A leucine in a helix of the ribonuclease P protein component from a Rhodospirillaceae bacterium is the landmark of this site: the starting nanobody gathers hydrophobic side chains from its framework and CDR2 around it. Every structure and every effect on binding described here is predicted by computation rather than measured.

Target sequence: MPQTALISVLKKRSEFTAVSAVRKRFVTPGFIMQIAPRDPSLTPPIAYGLTTSKKMVSNLAVDRNRARRRLRALVQEYLPALGAPHTNYVFLARKEILSLPHATLRQDLEKAIQRLKL

Starting nanobody: QVQLVESGGGLVQAGGSLRLSCAASGSLFGPNGYGWYRQAPGKQRELVATIFSSGHIFYADSVKGRFTISRDNAKNTVYLQMNSLKPEDTAVYYCRHLFNEGGILVAYWGQGTQVTVSS

Folding the sequences together gives this model.
């Protein structure tokens, strides 16, 4: 039993494409959350991926890097406990993540996870 | 070698209350988070309540207003006060403590305590 990791990170482009193809998403001001089934044999049972883009966030790399860091911190803190088992999550950053309070982002994430089901 | 021991389970009539506790021993460091999960026969383990390292508390919708999670960091102990119990709350309840071990969050699970709510 892996006791050292609670969630894993999606690494392959095909994994991101597979999640997008399910077309289940929840939009918040700071991010969009997409979900898809995860192979029940995989450990850990939850995985996530992050996406930042010029179009959705900023032409400036410093802004995209900050958006990614803020989104990663949010997801890593809350998703291991809140996420549904056997689920792949993809989070797409939106520019508002750069200015929204952490408490707002947390509340939005909690709502997204509770409302969006496979 | 961290060990978690749940206690406080039992049989109770619907509408009744129970208080669960879970203490950690053998840890070199305090936990980074506490949680209660439950598993009914034939169902997947589900989150009931958690306290994050920030102190923020989350409850599953099914238990909001009825259950209260709390902690005593000095004793590495988490509690779950369960009020207005329903038969659907019947499950084995597991505590989970998160520890930061070398920069990696590690979950330790208790062995479980049975809660049975009769109608």
């Amino acid at each position: 039993m892996p006791q050292t990791a609670l969630i894993s990170v999606l690494k392959k482009r095909s994994e991101f494409t597979a999640v997008s193809a399910v077309r289940k998403r929840f939009v918040t001001p700071g991010f969009i959350m997409q979900i898809a089934p995860r192979d029940p044999s995989l450990t850990p049972p939850i995985a996530y991926g992050l996406t930042t883009s010029k179009k959705m966030v900023s032409n400036l790399a410093v802004d995209r890097n900050r958006a990614r860091r803020r989104l990663r911190a949010l997801v890593q803190e809350y998703l291991p406990a809140l996420g549904a088992p056997h689920t792949n999550y993809v989070f797409l950053a939106r520019k508002e993540i750069l200015s929204l309070p952490h408490a707002t982002l947390r509340q939005d994430l909690e709502k997204a996870i509770q409302r969006l089901k496979l | 070698q961290v060990q978690l021991v749940e206690s406080g389970g039992g049989l109770v009539q619907a509408g009744g209350s129970l208080r669960l506790s879970c203490a950690a021993s053998g840890s070199l460091f305090g936990p980074n988070g506490y949680g209660w999960y439950r598993q009914a026969p034939g169902k997947q383990r589900e989150l009931v309540a958690t306290i994050f390292s920030s102190g923020h508390i989350f409850y599953a919708d099914s238990v909001k207003g009825r259950f209260t999670i709390s902690r005593d960091n000095a004793k590495n102990t988490v509690y779950l006060q369960m009020n207005s119990l329903k038969p659907e709350d019947t499950a084995v309840y597991y505590c989970r403590h998160l520890f930061n071990e070398g920069g990696i969050l590690v979950a330790y699970w208790g062995q479980g305590t049975q809660v049975t709510v009769s109608s």

Residues are numbered sequentially along each chain, not by an antibody scheme. The leucine is target L82, touched by binder L47, F52 and F58. Nearby, binder H56 hydrogen-bonds to target R106 and E110, while CDR3 meets the target's N-terminal segment at Q3 and L6. All substitutions are in the binder, and each design is made from and compared with the running best, initially the starting nanobody.

## Design 1: L105S/A107Y

In CDR3, L105 only grazes target T4, A5 and L6, while A107 rests against L6. Replacing both is predicted to weaken binding, so the starting nanobody remains the running best. The variant cannot be placed on the target with confidence, which leaves its contacts unknown. Tyrosine may be too large for the alanine's space, but that is a guess.

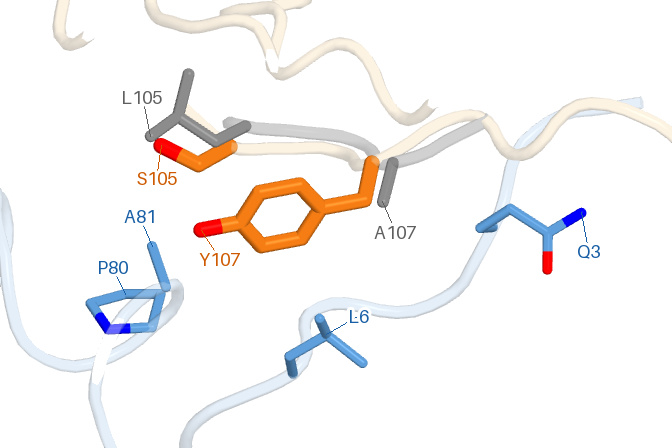
A107Y and L105S near target Q3, L6, P80 and A81, with old side chains in gray, new ones in orange and target residues in blue. Dashes in these pictures mark polar contacts in a single prediction; only those that persist from model to model count as bonds in the text.

## Design 2: L105H/Y108L

The loosely placed L105 now changes along with Y108, a CDR3 residue that skims target Q3. Predicted binding strengthens, and this becomes the running best. H105 pairs backbone to backbone with target L6, lies against I7 and P80, and hydrogen-bonds to the backbone of Q76. L108 only brushes target M1, P2 and Q3, while binder L98 gains contact with P80 and A81. The likely benefit is that CDR3 bridges the N-terminal segment and the helix, although neither substitution is tested alone.

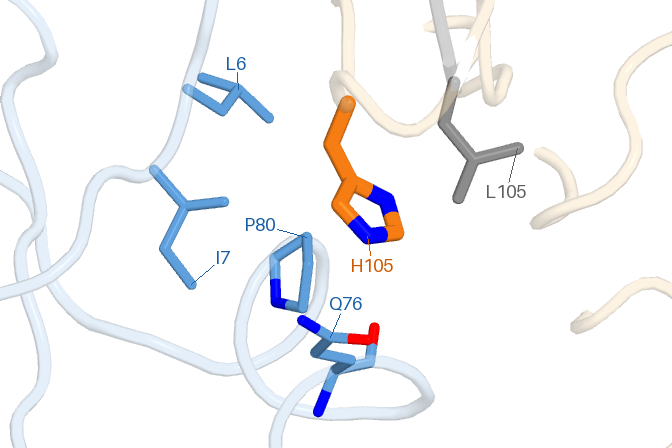
L105H among target L6, I7, Q76 and P80.

## Design 3: N32F/F99H/H105L/L108Y

This design reverses both previous substitutions and also replaces N32 in CDR1, which has no lasting target contact, and F99 in CDR3, which leans on target Q3. The combination is predicted to weaken binding greatly and is dropped.

Neither F32 nor H99 settles on the target. L105 retains the L6 backbone bond and the P80 contact but loses target I7 and Q76, and binder L98 leaves A81. New hydrogen bonds from binder Y108 and E101 to target Q3 apparently cannot make up for these losses.

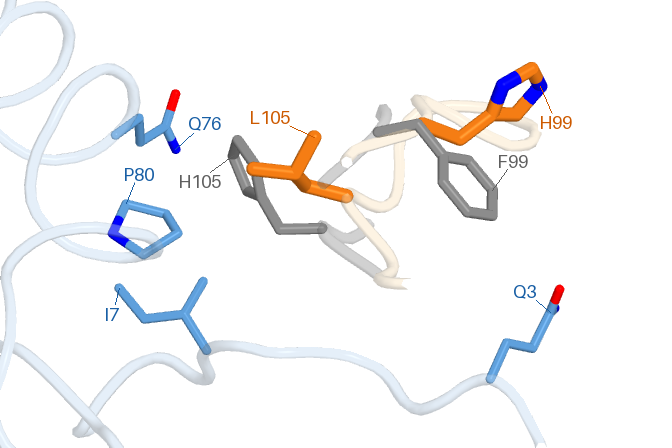
H105L and F99H with target Q3, I7, Q76 and P80.

## Design 4: L98I/F99S

In the running best, L98 sits against target L6, P80 and A81, and F99 against Q3. The new pair is predicted to strengthen binding and is carried forward. I98 keeps L6 and A81, S99 has no stable partner, and binder R96 gains a hydrogen bond to the backbone of target A81. A β-branched residue followed by a small one may reshape the base of CDR3 so that the arginine reaches the helix.

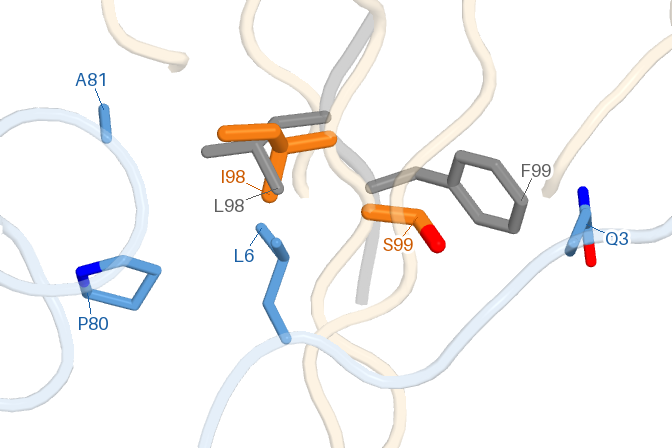
L98I and F99S beside target Q3, L6, P80 and A81.

## Design 5: F52Y/Y59E

In CDR2, F52 nestles among target Y78, A81 and L82, while Y59 just reaches Q114. With these substitutions, predicted binding is much weaker, and design 4 stays the running best. Y52 holds only Y78, and E59 makes no consistent contact. The added hydroxyl plausibly fits poorly in a snug hydrophobic patch, though the new negative charge at 59 could also contribute.

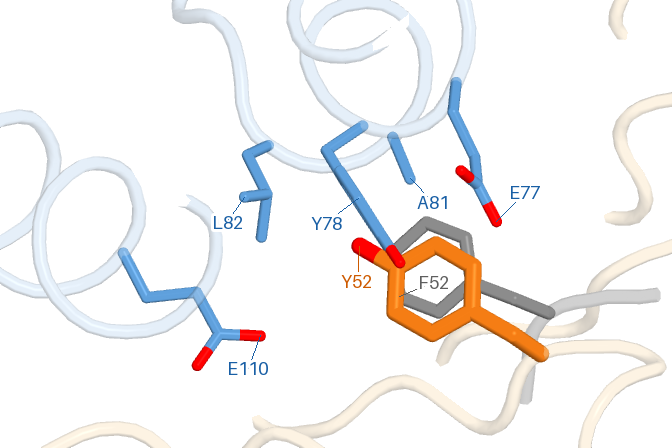
F52Y with target E77, Y78, A81, L82 and E110.

## Design 6: N32L/G33A/I57T/L108Y

N32 and G33 in CDR1 and I57 in CDR2 have no persistent target contacts; L108 touches target M1. Together the substitutions strengthen predicted binding, and all are kept. L32 now rests on target P80, A33 and Y108 lightly brush A81 and P2 respectively, and T57 stays clear. Binder R96 loses a hydrogen bond to the P80 backbone. Hydrophobic contact between CDR1 and the proline ring is a reasonable explanation, but the credit cannot be divided.

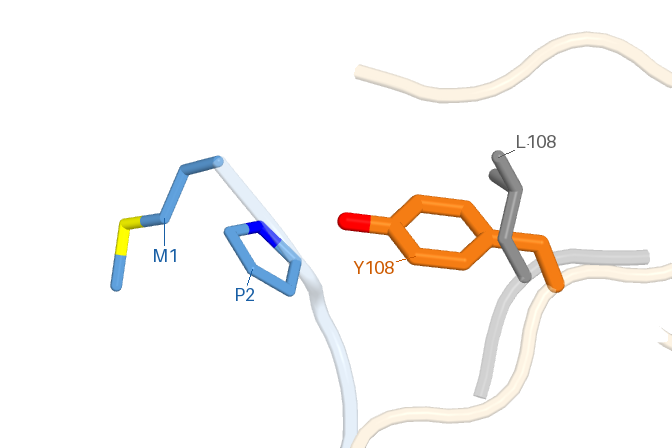
L108Y near target M1 and P2.

## Design 7: Y59N/H105K

Here Y59 uses its backbone to hydrogen-bond to target Q114, and H105 pairs with the L6 backbone while touching I7 and P80. Changing them is predicted to strengthen binding, giving a new running best. K105 preserves those contacts of the histidine, and N59 merely grazes Q114. The contacts do not explain the gain, but they show that position 105 can do its job without a ring.

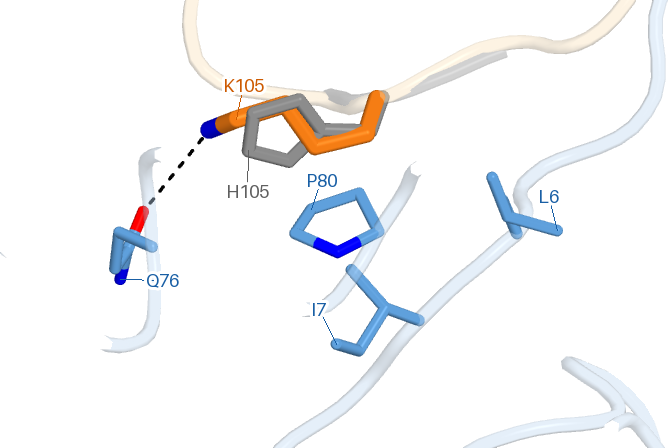
H105K among target L6, I7, Q76 and P80.

## Design 8: F58I/E101S

F58 in CDR2 covers target L82 and E110, whereas E101 in CDR3 has no regular partner. A large loss of binding is predicted, and both substitutions are discarded. I58 still reaches L82 and E110, and S101 remains free, but binder L47 loses its contact with L82. The smaller, branched isoleucine probably cannot complete the hydrophobic cluster as a flat phenyl ring does. An effect of removing the charge at 101 is not excluded.

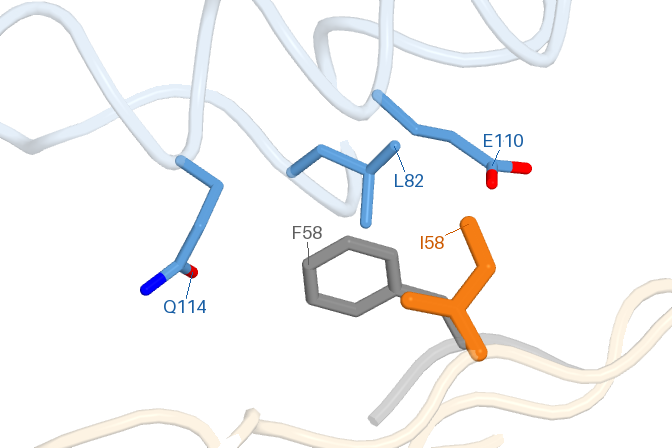
F58I beside target L82, E110 and Q114.

## Design 9: L32Y/F52L

Both residues face the same helical stretch, L32 at target P80 and F52 at Y78, A81 and L82. Predicted binding weakens sharply, leaving design 7 in place. Y32 finds no stable contact, and L52 turns up at target P37, away from its former patch. Also lost are the hydrogen bonds from binder Y37 to the target A81 backbone and from H56 to target R106, along with the I98 contact on A81. Removing the phenyl ring may unseat the binder, so this pose says little about tyrosine at 32.

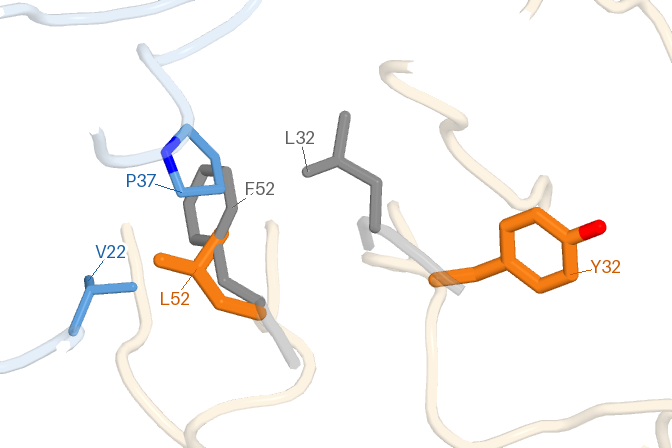
F52L and L32Y with target V22 and P37, the old binder laid onto the new pose.

## Design 10: I98G/V106E

Within CDR3, I98 spans target L6 and A81, and V106 lies on Q3. These substitutions are predicted to weaken binding severely and are not kept. The nanobody adopts a different pose, in which neither new residue holds on to the target. Glycine removes a hydrophobic bridge and loosens the loop, and glutamate puts a charge where a nonpolar group sat; either could dislodge CDR3.

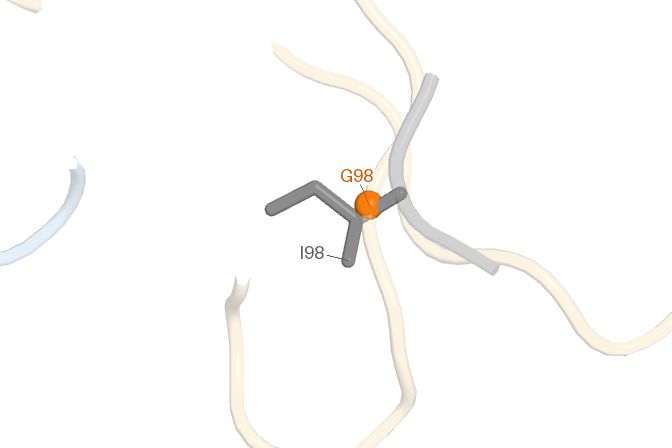
I98G with the old binder laid onto the new pose, where no target residue is near enough to draw.

## Design 11: F52L/Y108R

F52, on target Y78, A81 and L82, again becomes leucine, this time alongside a change to Y108, which touches target Q3. The design is predicted to bind far more weakly than the running best and is set aside. L52 keeps only Y78, R108 has no steady partner, and binder Y37 loses its bond to the target A81 backbone. Designs 5, 9 and 11 all replace F52 and all lose its A81 and L82 contacts, which suggests that the patch suits phenylalanine in particular.

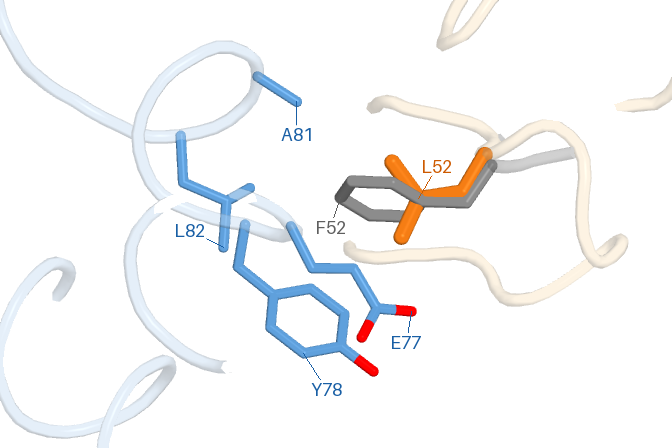
F52L with target E77, Y78, A81 and L82.

## Design 12: H56R/F58Y

H56 lies along target R106 and hydrogen-bonds to it and to E110; F58 covers L82 and E110. The result is a steep fall in predicted binding, and the running best is unchanged. R56 forms a salt bridge with E110 but brings its positive charge close to target R106. Y58 keeps the ring's contacts and adds a hydrogen bond to target Q114. Charge repulsion, or the cost of stripping water from the new polar groups, may outweigh the added bonds.

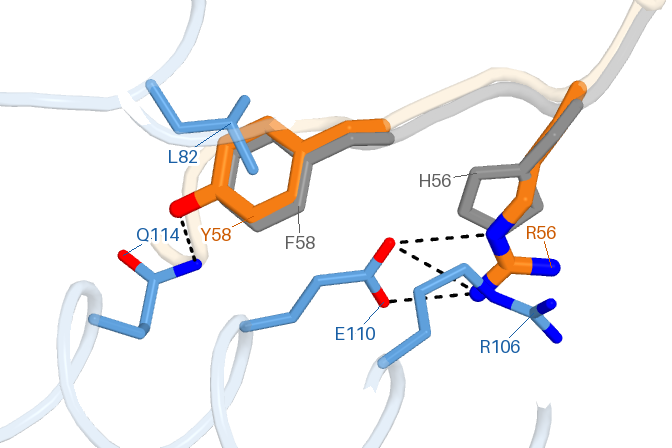
F58Y and H56R near target L82, R106, E110 and Q114.

## Design 13: L32M/R96N

L32 rests on target P80, and R96 at the base of CDR3 hydrogen-bonds to the backbone of P80 and A81. Predicted binding hardly moves, so design 7 remains the running best. M32 shifts to target E77, and the shorter N96 makes no lasting contact. The arginine's bonds therefore seem dispensable, unless methionine compensates for their loss.

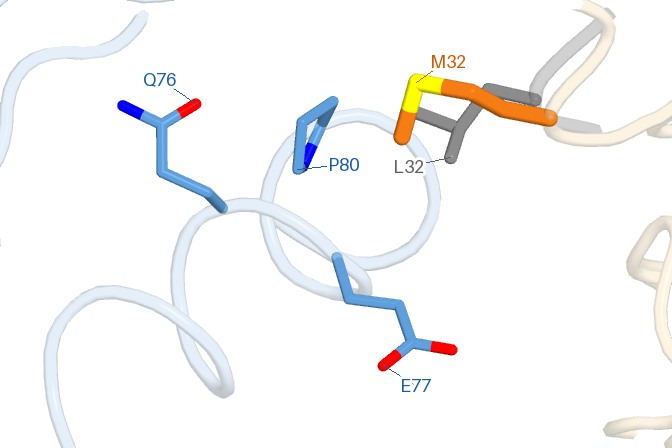
L32M beside target Q76, E77 and P80.

## Design 14: L28I/K105N

L28 in CDR1 has no stable target contact, while K105 pairs with the backbone of target L6 and touches I7 and P80. The substitutions leave predicted binding about the same and are not adopted. I28 stays off the target, and N105 reproduces the lysine's contacts. A positive charge at 105 appears unnecessary when the backbone pairing and side-chain packing survive.

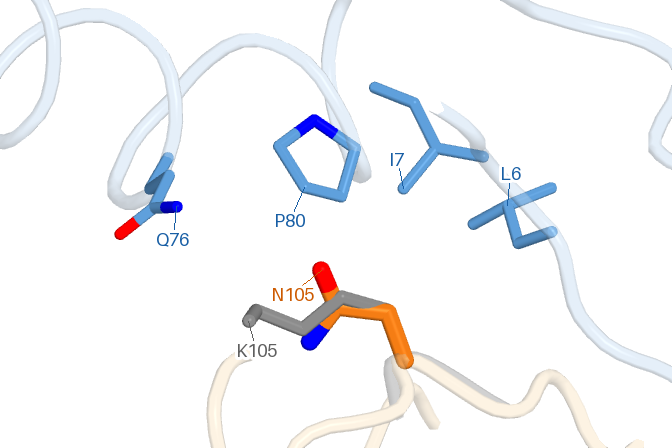
K105N among target L6, I7, Q76 and P80.

## Design 15: H56W/K105S

This design replaces H56, the hydrogen-bond partner of target R106 and E110, and shortens K105 where it meets L6, I7 and P80. It is predicted to weaken binding and is dropped. W56 spreads over target Y78, L82, R106 and E110 without the histidine's hydrogen bonds, and S105 keeps L6 and P80 but loses I7.

Elsewhere, binder F58 gains target I113, the D61 backbone bonds to target Q114, and K64 forms a salt bridge with target E110. The broader interface may be worth less than the specific interactions given up.

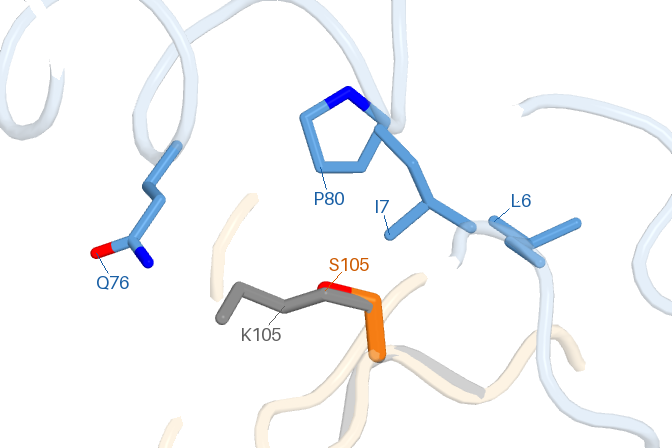
K105S with target L6, I7, Q76 and P80.

## Design 16: L32F/S99H

Rings replace L32, which touches target P80, and S99, which has no regular partner. No appreciable change in binding is predicted, and neither substitution is carried forward. F32 reaches both E77 and P80 of the target, while H99 stays unengaged. Extra hydrophobic bulk at 32 seems to be tolerated without adding much.

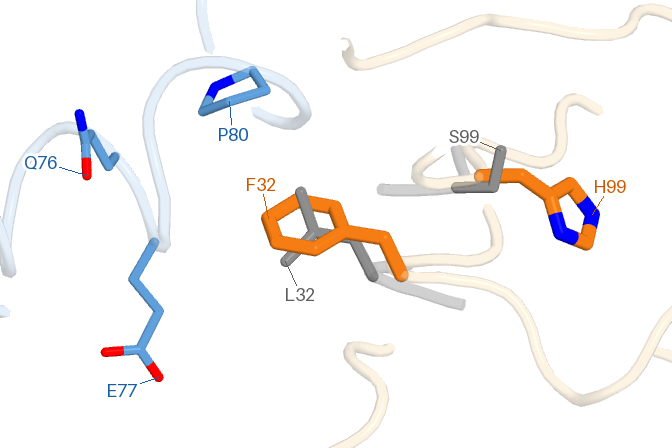
L32F and S99H with target Q76, E77 and P80.

## Design 17: H56W/F58N/R96Y/V106N

Each residue replaced here meets the target: H56 at R106 and E110, F58 at L82 and E110, R96 at the backbone of P80 and A81, and V106 at Q3. Predicted binding becomes far weaker, and design 7 stands. No reliable pose emerges, so new contacts cannot be described. Losing the ring at 58 is a plausible cause given design 8, but any of the substitutions could contribute.

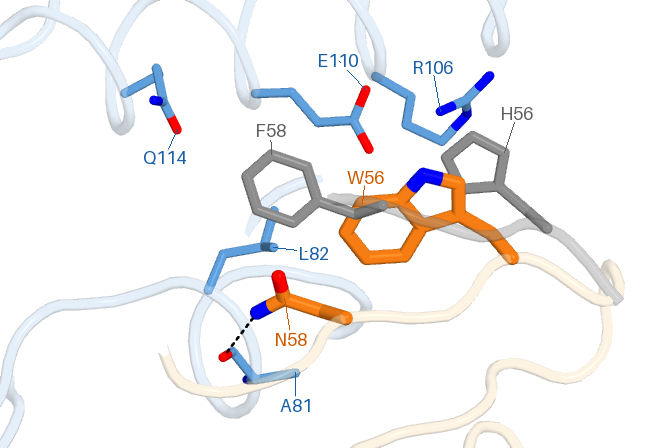
H56W and F58N near target A81, L82, R106, E110 and Q114.

## Design 18: T50S/E101L

T50 in CDR2 makes only glancing contact with target A81 and L82, and E101 makes none that persists. The pair is essentially neutral for predicted binding and is not retained. S50 brushes the same residues, and L101 remains off the target. That the charge at 101 can apparently go at little cost points to F58I as the likelier cause of the loss in design 8.

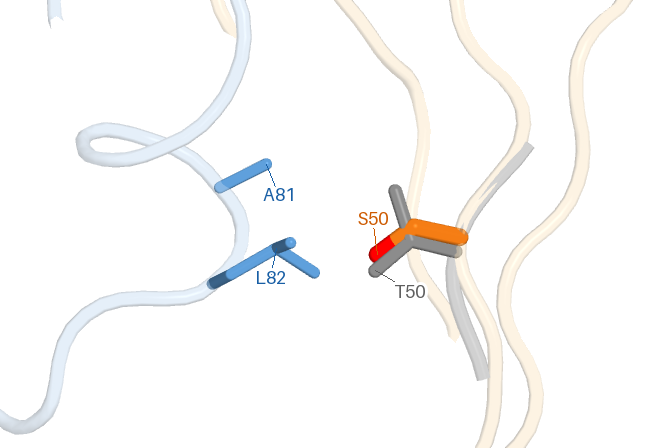
T50S beside target A81 and L82.

## Design 19: L32Y/I104W

L32 sits on target P80, and I104 in CDR3 on target A5. The two aromatic substitutions are predicted to strengthen binding, and the design becomes the running best. Y32 lies across target E77, P80 and A81 and hydrogen-bonds to the backbone of E77 and A81. W104 extends over target M1, P2 and A5. Binder V106 moves from target Q3 to T4, and binder Y37 loses its bond to A81.

With F52 present, unlike in design 9, the tyrosine hydroxyl can apparently make bonds that leucine, methionine and phenylalanine cannot. Tryptophan offers the N-terminal loop a broad surface, and either change may supply the gain.

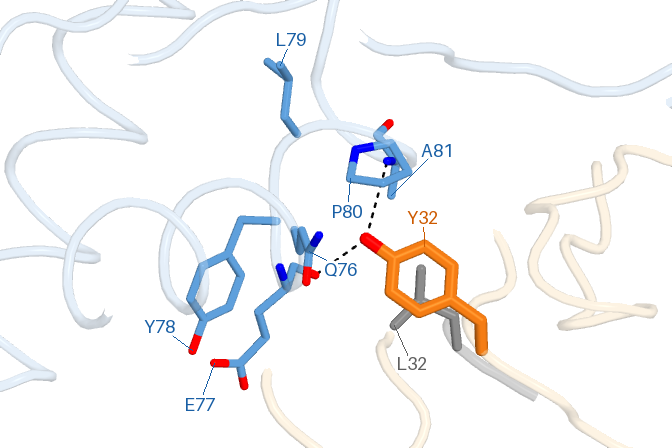
L32Y with target Q76, E77, Y78, L79, P80 and A81.

## What the target asks of a binder

Design 19 is the best overall and is predicted to bind far more strongly than the starting nanobody, with a confidently modelled interface. It carries N32Y/G33A/I57T/Y59N/L98I/F99S/I104W/L105K.

Final sequence: QVQLVESGGGLVQAGGSLRLSCAASGSLFGPYAYGWYRQAPGKQRELVATIFSSGHTFNADSVKGRFTISRDNAKNTVYLQMNSLKPEDTAVYYCRHISNEGGWKVAYWGQGTQVTVSS

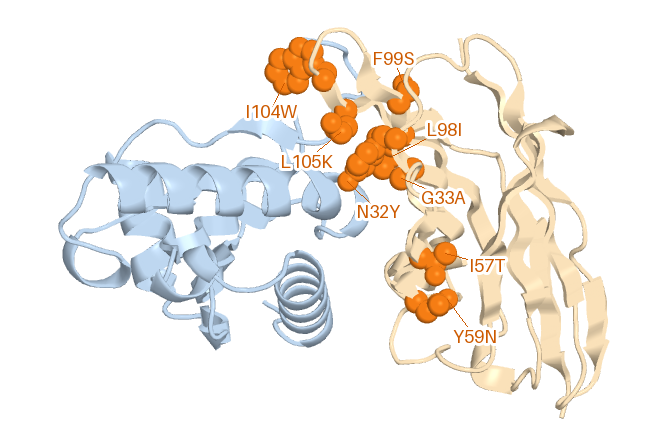
The whole final complex, with the target in pale blue, the binder in pale orange and side chains that differ from the start as orange spheres.

The predictions favor a hydrophobic cover over target Y78, A81 and L82, built from phenylalanines at binder positions 52 and 58 with L47 alongside. Next to it they favor histidine at 56, which can hydrogen-bond beside target R106 and E110 without carrying a fixed positive charge. Tyrosine at 32, which arrives together with W104, both covers target P80 and bonds to the helix backbone.

In CDR3, the favored arrangement has isoleucine at 98 between target L6 and A81, tryptophan at 104 against the N-terminal loop, and backbone pairing from binder 105 and 107 to target L6 and T4. Position 105 does best with a side chain that also reaches target I7 and P80, as lysine, asparagine and histidine do.

Since substitutions always come in groups, what to avoid is inferred: tyrosine or leucine at 52, replacement of F58, arginine or tryptophan at 56, glycine at 98, a polar residue at 106, and possibly bulk at 107. Added contacts elsewhere do not rescue predicted binding in the designs that disturb F52, H56 or F58.